Side-chain swaps in a minibinder against a DjlA N-terminal domain-containing protein

The site posed a problem of mixed chemistry: hydrophobic side chains on its helices lay among lysines, a glutamate and polar loop residues, so a binder had to cover nonpolar surface while accommodating the charges beside it. The target was a co-chaperone DjlA N-terminal domain-containing protein from Hyphomicrobiales, and the binder was a helical minibinder of 69 residues. Every structure and every effect on binding described here was a prediction from computation, not a measurement.

Target sequence: MSESIFERISAFLSEKNAVQRVAEDPALASELLLLLHVVVADGNQHPAEIAAFKEIAANNFGIPPEELPEVAEYLKDFGYETTTKQAANMLAEMAPERRLALLSDLMKIACSDHRLDRSETTMIQRIANTLGIKPEELHKVRQASSCG

Starting binder sequence: SDEEELERIRAELGAAERAFEVGGESPETTLAELERLQARFRRLAESSPAADRLRHNLSLFSIVVRLSQ

The predicted pose of the binder on its target:
């Protein structure tokens, strides 16, 4: 059965708006929220970590810089209701390759100023555990990072 | 009590959000208010789930404001 005109119009509008795309996809929202949780892990917002988040959002998630403020506002509201563990649990069925890619992005943010603090290490360890990433895999990702 | 101060900070964060998001308050004024709230928060014990959530919420809103600049 062919798609209704309403469904085709909705799909077209969704493709033009990053915040709508994120809001309609809880897994995508959860991935982005985990990246933000690393930025905020030590209670300080370092410019290098914010810059790394912007870069990853654009390059890996297709979120143009001009749309990122609206996406971040949505992620804030989503994150008020969603813990790190809950967000990671929403990704439990993610393909193993995607989990490692996410872990690499998390590590890139945490290591953006070439240092890794205890809060960020603890957060990334919790995420890796929830995603079922083995210690050997986490070690390889950490070695490949700029903290390395 | 620390729990009462936590609730006051949470309420003031909500007010700052409304002032910024609905009220048109500037990013600069909002960040100054957030700095004051974060300073008050740092004086509290940070061991409860509620305190952890507030710390994250303060920081998440700070990111939103910084990205709006």
């Amino acid at each position: 059965m062919s798609e209704s005109i309403f469904e085709r119009i909705s799909a077209f509008l969704s493709e033009k708006n990053a915040v709508q795309r994120v809001a309609e996809d809880p897994a995508l929202a959860s991935e982005l929220l985990l990246l933000l949780h690393v930025v905020v892990a030590d209670g300080n917002q370092h410019p290098a970590e914010i810059a790394a988040f912007k870069e990853i959002a654009a390059n890996n998630f297709g979120i143009p810089p001009e749309e990122l403020p609206e996406v971040a506002e949505y992620l804030k509201d989503f994150g008020y209701e969603t813990t790190t563990k809950q967000a990671a649990n929403m990704l439990a069925e993610m393909a193993p390759e995607r989990r490692l890619a996410l872990l690499s992005d998390l590590m890139k943010i945490a290591c953006s100023d070439h240092r890794l603090d205890r809060s960020e290490t603890t957060m990334i360890q919790r995420i890796a555990n929830t995603l079922g990433i083995k210690p050997e895999e986490l070690h390889k990702v950490r070695q490949a990072s700029s903290c390395g | 009590s620390d729990e009462e101060e936590l609730e006051r900070i949470r309420a003031e964060l909500g007010a700052a959000e409304r002032a910024f998001e609905v009220g048109g308050e500037s990013p600069e004024t909002t960040l100054a208010e957030l700095e004051r709230l974060q300073a008050r928060f740092r004086r509290l014990a940070e061991s409860s789930p509620a305190a952890d959530r507030l710390r994250h919420n303060l920081s998440l809103f700070s990111i939103v404001v910084r990205l709006s600049q």

In the starting model, the binder's third helix supplied most contacts, running from target Y80 past L36, V40 and A72 to I50 and K54. From the first helix, binder E17 and E21 reached target K76. Each variant was built on, and compared with, the best design up to that point, called the template. All swaps were in the binder.

The variant with E17V and L60K ranked far worse than the starting design. Binder E17 had formed a salt bridge with target K76 and a hydrogen bond with Y80, while binder L60 had rested against target L36, G79 and Y80. No reliable pose emerged. Valine could not replace those polar bonds, and lysine brought charge to a nonpolar contact, so either swap could have been responsible.

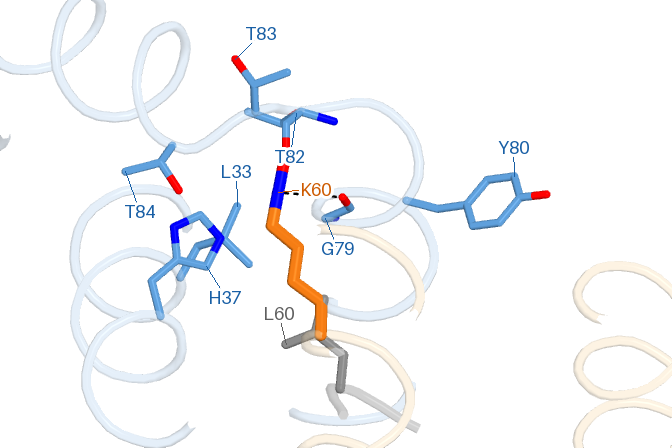
L60K near target L33, H37, G79 and Y80, with the old side chain in gray, the new one in orange and target residues in blue. Dashes in these pictures mark polar contacts in a single prediction; a bond that most other predictions lack is treated as absent in the text.

Combining R53D with F61Y was predicted to diminish binding sharply. Binder R53 had held no persistent contact, and binder F61 had lain against target K76. The variant could not be placed with confidence, and the old contacts did not explain why a charge reversal and an added hydroxyl should cost so much.

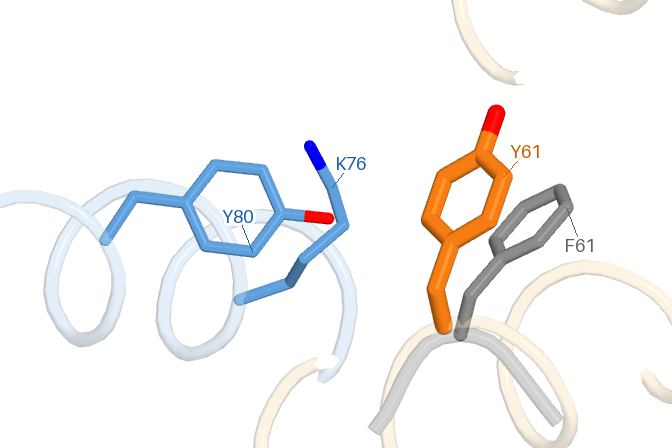
F61Y with target K76 and Y80.

N57D together with S59D ranked better, and this variant became the template. Binder position 57 moved from target Y80 to a faint contact with K76, while position 59 stayed on target V40 but lost its hydrogen bond to Q45. Binder R53 now lay on target Y80, and binder H56 met G79 and hydrogen-bonded to the backbone of K76. Meanwhile, binder E17 left target Y80, and binder E21 lost its salt bridge. The gain may have come from this reseating more than from either aspartate's own contacts.

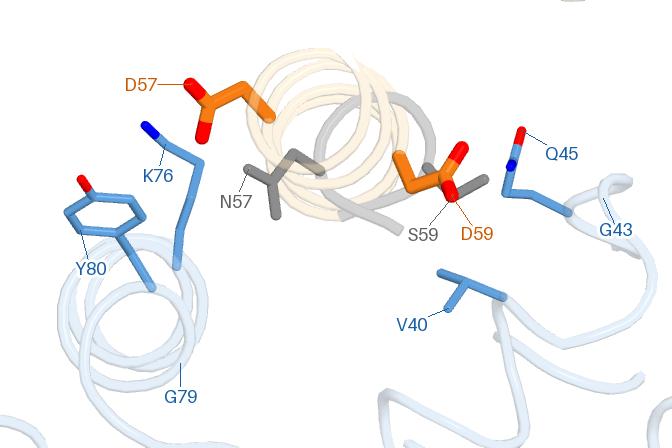
S59D and N57D among target V40, Q45, K76 and Y80.

The pair E21D and L60F was expected to help, and both swaps were carried forward. Binder position 21 remained an acid close to target E73. At binder position 60, leucine had touched target L36 and K76, whereas phenylalanine also reached L33, H37 and L75. Binder I63 gained target L36, and binder R66 bonded to the backbone of target Q45. Fuller coverage of nonpolar surface by the ring was the likeliest cause, though it was not tested alone.

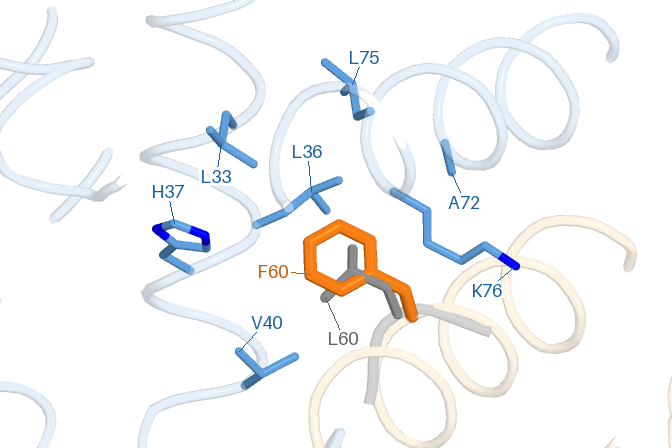
L60F beside target L33, L36, H37, L75 and K76.

With L67R and S68P, the design ranked far worse. Binder L67 had nestled among target F53, K54, L68 and P69, while binder S68 had only grazed P69. No dependable pose was found. Arginine probably suited this largely hydrophobic patch poorly, and proline may have disturbed the end of the helix.

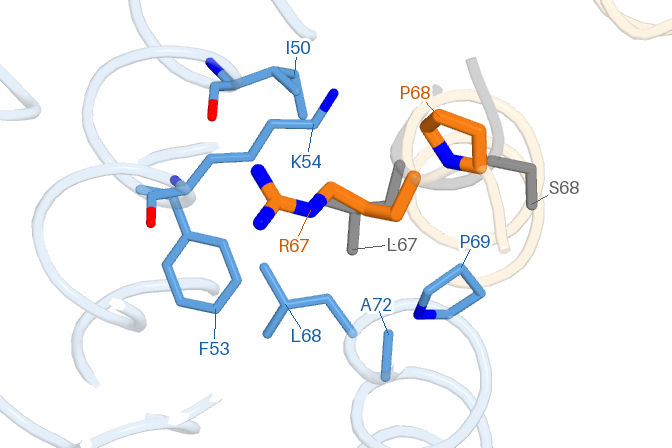
L67R and S68P, laid onto the earlier design's pose, near target F53, K54, L68 and P69.

D57E and D59T left the ranking about level, so the template was kept. Binder position 57 gave up its slight touch on target K76, and threonine at 59 sat on target V40 as aspartate had. Binder H56 gained a hydrogen bond to the backbone of target Y80, while binder F60 lost target L36. The acid at 59 appeared dispensable.

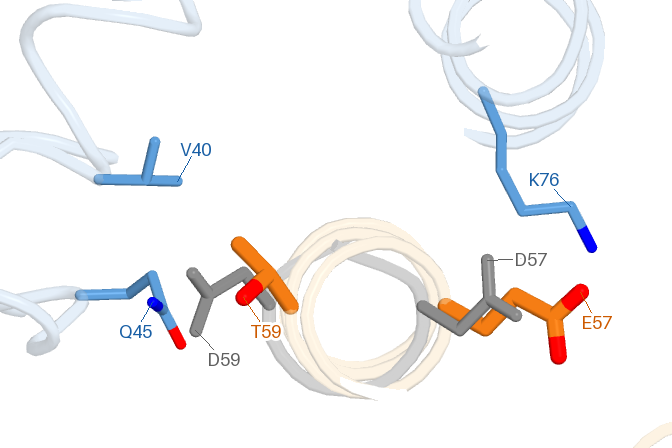
D59T and D57E with target V40, Q45 and K76.

The swaps Q38L and L67R were expected to hurt greatly. Binder Q38, on the second helix, had hydrogen-bonded to target Q45, which leucine could not do. The variant had no trustworthy pose. Its sharing L67R with an earlier steep decline cast suspicion on the loss of leucine from the patch around target F53.

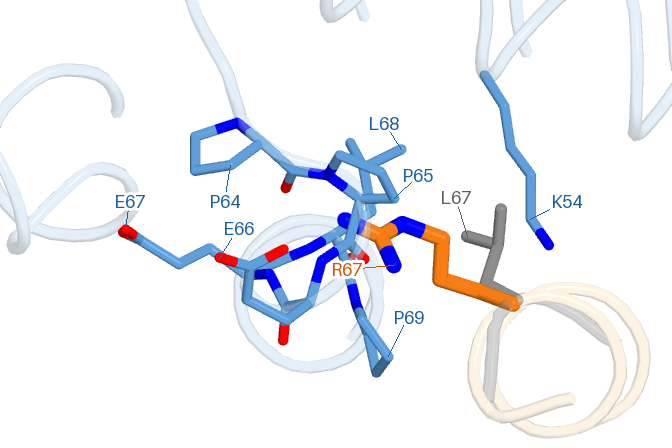
L67R, laid onto the earlier design's pose, near target K54, L68 and P69.

A variant carrying R42L and V64A ranked worse. Binder R42 had brushed target G43 and N44, and leucine there made no lasting contact. Binder V64 had covered target A72 and E73, but alanine reached only E73. Small gains elsewhere, including binder S68 settling on target P69, did not compensate. The smaller side chain plausibly left a gap over A72, although R42L may have contributed.

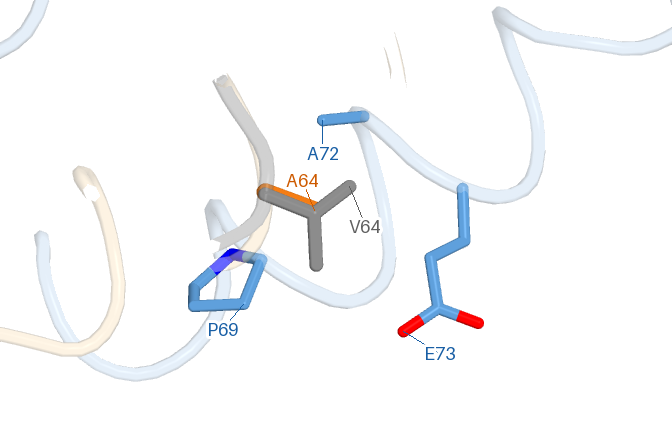
V64A opposite target P69, A72 and E73.

S62D with R66L was predicted to leave binding essentially unchanged and was not adopted. Binder S62 and R66 had hydrogen-bonded to target Q45, the latter through the target's backbone. Aspartate scarcely reached Q45, while leucine kept arginine's packing against target Q45 and I50. These hydrogen bonds seemed to add little, perhaps because water could serve as well.

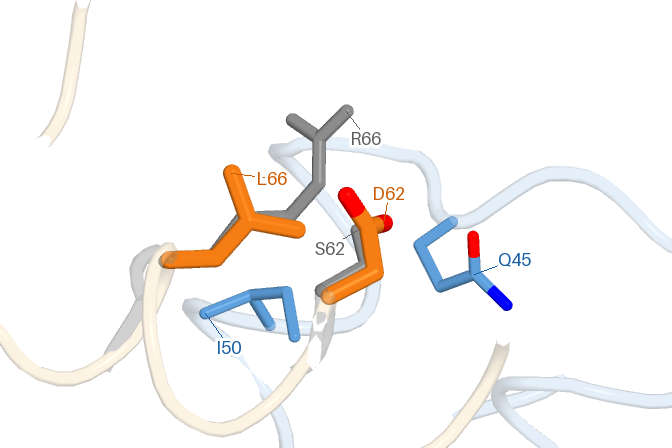
R66L and S62D next to target Q45 and I50.

Introducing D21R and V64I was predicted to boost binding, and the variant became the template. Binder D21 had faced the like charge of target E73; arginine formed a salt bridge with it, although it now lay near the positive K76. Binder I64 covered target A72 and E73 as valine had, with an extra carbon, and binder F60 lost target L33. Better charge pairing and snugger packing were both plausible causes and could not be separated.

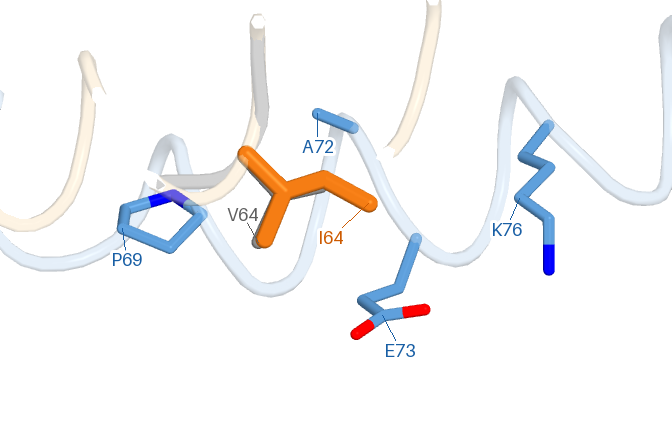
V64I against target P69, A72, E73 and K76.

F60D paired with S62L ranked far worse. Aspartate at binder position 60 formed a salt bridge with target K76 but abandoned L36 and L75, and leucine at 62 lost the hydrogen bond to target Q45. Binder D59 and I63 gained bonds to Q45, while binder R53 and H56 lost their contacts with target Y80 and G79, respectively, and H56 its bond to K76. Since position 62 had already tolerated losing its bond, replacing the ring with a charge was the more probable cause.

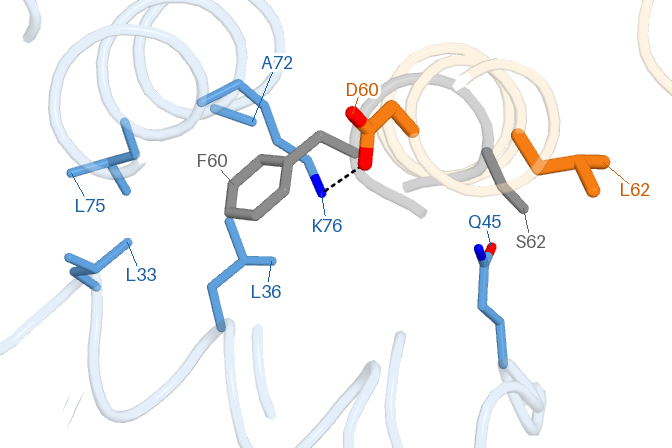
F60D and S62L with target L36, Q45, L75 and K76.

The I63R and R66H variant was expected to hurt. Binder I63 had packed against target L36, V39 and V40; arginine instead touched L36 and A41 and bonded to the backbone of L36 and V39. Histidine at 66 preserved the packing on target Q45 and I50. Binder D59 slipped off target V40, and binder D57 lost the hold it had by then acquired on target Y80. New polar bonds, including a salt bridge from binder R53 to target D77, apparently could not replace the isoleucine's fit.

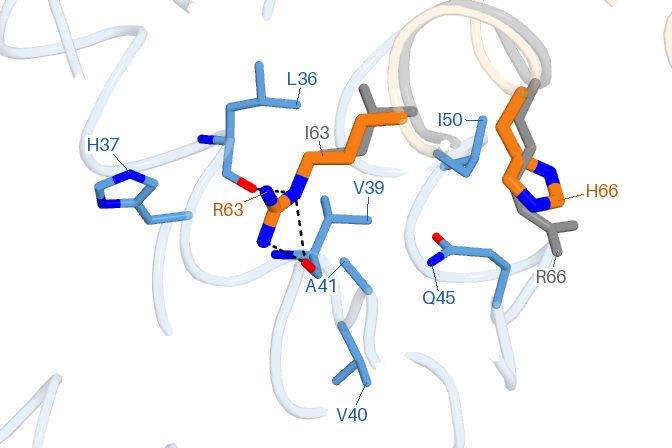
I63R and R66H among target L36, V39, V40, Q45 and I50.

Making F60L and S68A was predicted to diminish binding. Leucine at binder position 60 retained target K76 but not L36 or L75, while alanine at 68 sat more firmly on target P69. Binder E17 and D57 both gained salt bridges to target K76, to no net benefit. The result supported the inference that the phenylalanine's reach mattered.

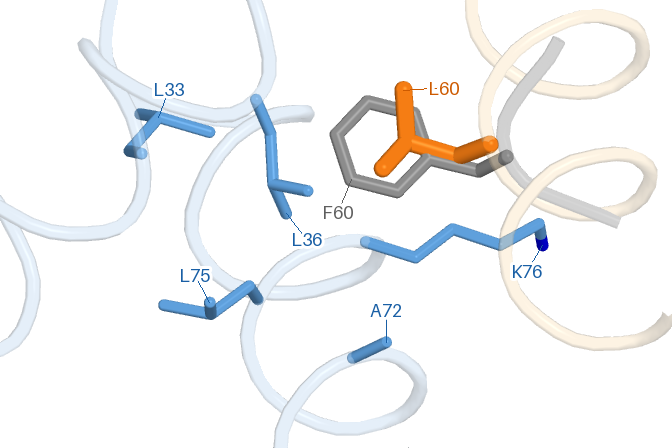
F60L facing target L33, L36, L75 and K76.

R53Q and D57E ranked about the same as the template, which was retained. Glutamine at binder position 53 lay on target Y80 as arginine had. Glutamate at 57 kept the packing and hydrogen bond with Y80 and added a salt bridge to target K76. That ion pair brought no evident gain, possibly because it was exposed to solvent.

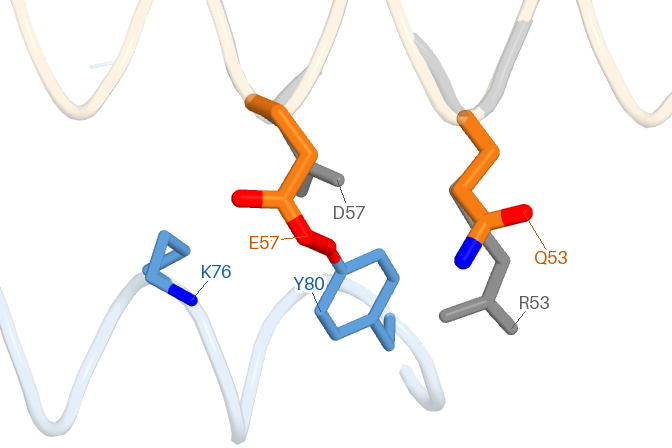
D57E and R53Q beside target K76 and Y80.

F60Y combined with L67R was predicted to diminish binding severely. The swaps altered both the binder's ring on target L36 and L75 and its leucine by target F53, and the modelled pose was unreliable. Because L67R had accompanied large losses without any change at 60, little could be concluded about tyrosine.

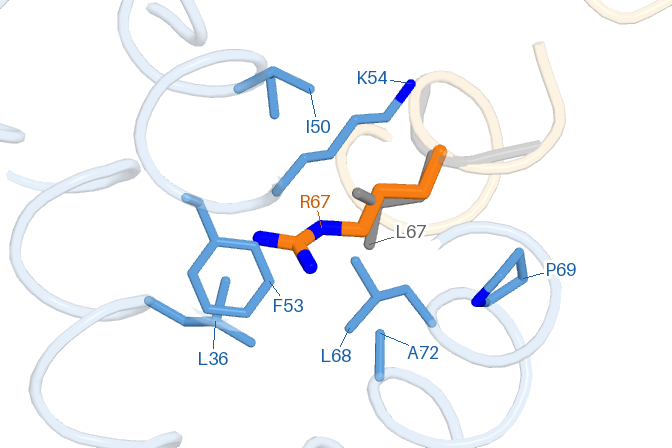
L67R, laid onto the earlier design's pose, with target I50, F53, K54, L68 and P69.

The variant bearing F60Q and L67R ranked far worse. Both hydrophobic side chains, one by target L36 and L75 and the other by target F53 and L68, had become polar, and no credible pose remained. Glutamine was an unlikely substitute for the ring, but L67R again obscured its effect.

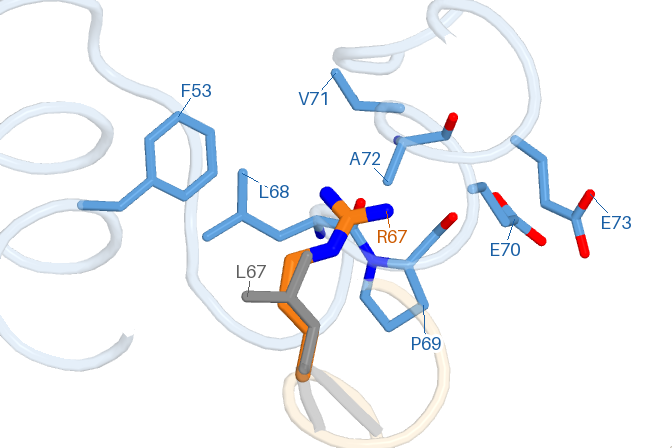
L67R, laid onto the earlier design's pose, close to target F53, L68, P69 and A72.

H56Y and I63Y together were expected to hurt substantially. Tyrosine at binder position 56 kept the bond to the backbone of target K76 and added one to that of Y80, but left G79. Tyrosine at 63 lost target L36 and extended toward Q45 and I50, while still touching V39 and V40. Binder D57 and D59 came away from target Y80 and V40, respectively, suggesting that one or both larger rings had displaced the helix.

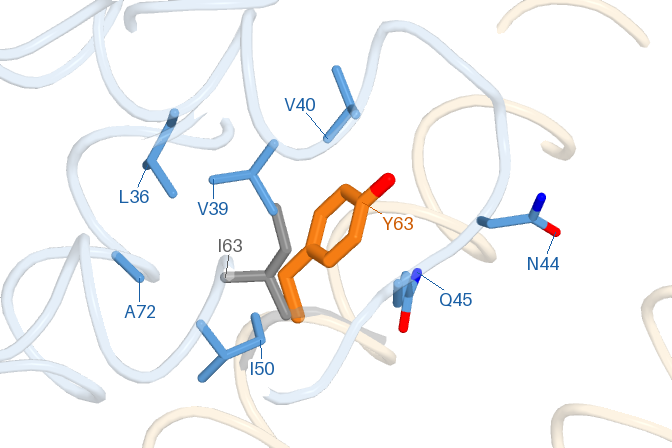
I63Y amid target L36, V39, V40, Q45 and I50.

With R53K and D57E, predicted binding held roughly steady, and the template stood. Lysine at binder position 53 still rested on target Y80, and glutamate at 57 still packed against and hydrogen-bonded to it. These conservative swaps reproduced the old contacts, consistent with the flat outcome.

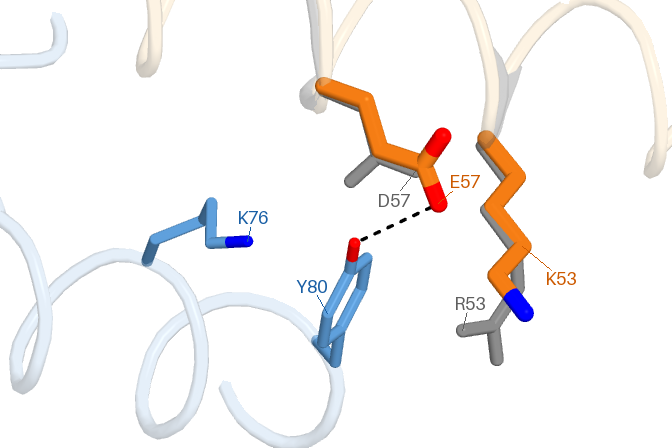
D57E and R53K alongside target K76 and Y80.

I63K with L67T ranked far worse. Lysine put a charge where binder I63 had met target L36, V39 and V40, and threonine offered a shorter, more polar side chain to target F53 and L68. No pose could be assigned with confidence. Both swaps probably weakened hydrophobic packing, in unknown proportions.

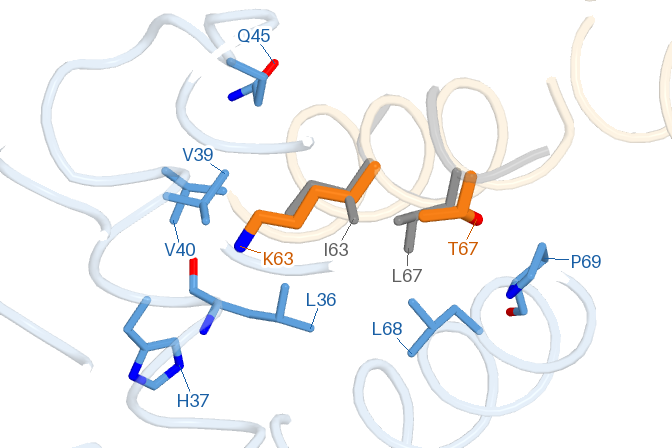
L67T and I63K, laid onto the earlier design's pose, near target L36, V39, V40, L68 and P69.

The best design overall was the template established by D21R and V64I. It differed from the start by E21R, N57D, S59D, L60F and V64I, ranked far better, and had a confidently predicted interface.

Final binder sequence: SDEEELERIRAELGAAERAFRVGGESPETTLAELERLQARFRRLAESSPAADRLRHDLDFFSIIVRLSQ

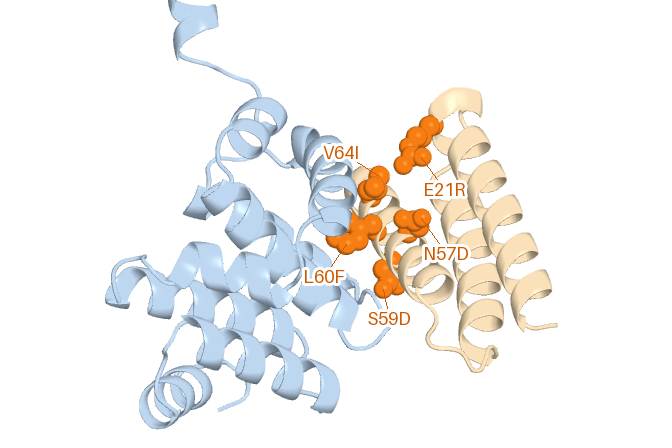
The whole final complex, with the target in pale blue, the binder in pale orange and side chains that differ from the start as orange spheres.

Although swaps always came in pairs, the predictions consistently favored a hydrophobic stripe along the binder's third helix. This comprised phenylalanine at 60 against target L36, L75 and K76; isoleucine at 63 against target L36, V39 and V40; a branched aliphatic residue at 64 over target A72 and E73; and leucine at 67 among target F53, K54, L68 and P69. Around it, the best design placed binder R21 opposite target E73 and binder H56 on the backbone of target K76.

The rim was more permissive. Binder position 53 accepted arginine, glutamine or lysine against target Y80, position 57 either acid, and position 59 aspartate or threonine, while 62 and 66 could forgo their hydrogen bonds to target Q45. The predictions disfavored charge at binder positions 60, 63 and 67, smaller side chains at 60, 64 and 67, and tyrosines together at 56 and 63. Above all, they favored keeping the nonpolar packing intact over trading it for salt bridges or hydrogen bonds.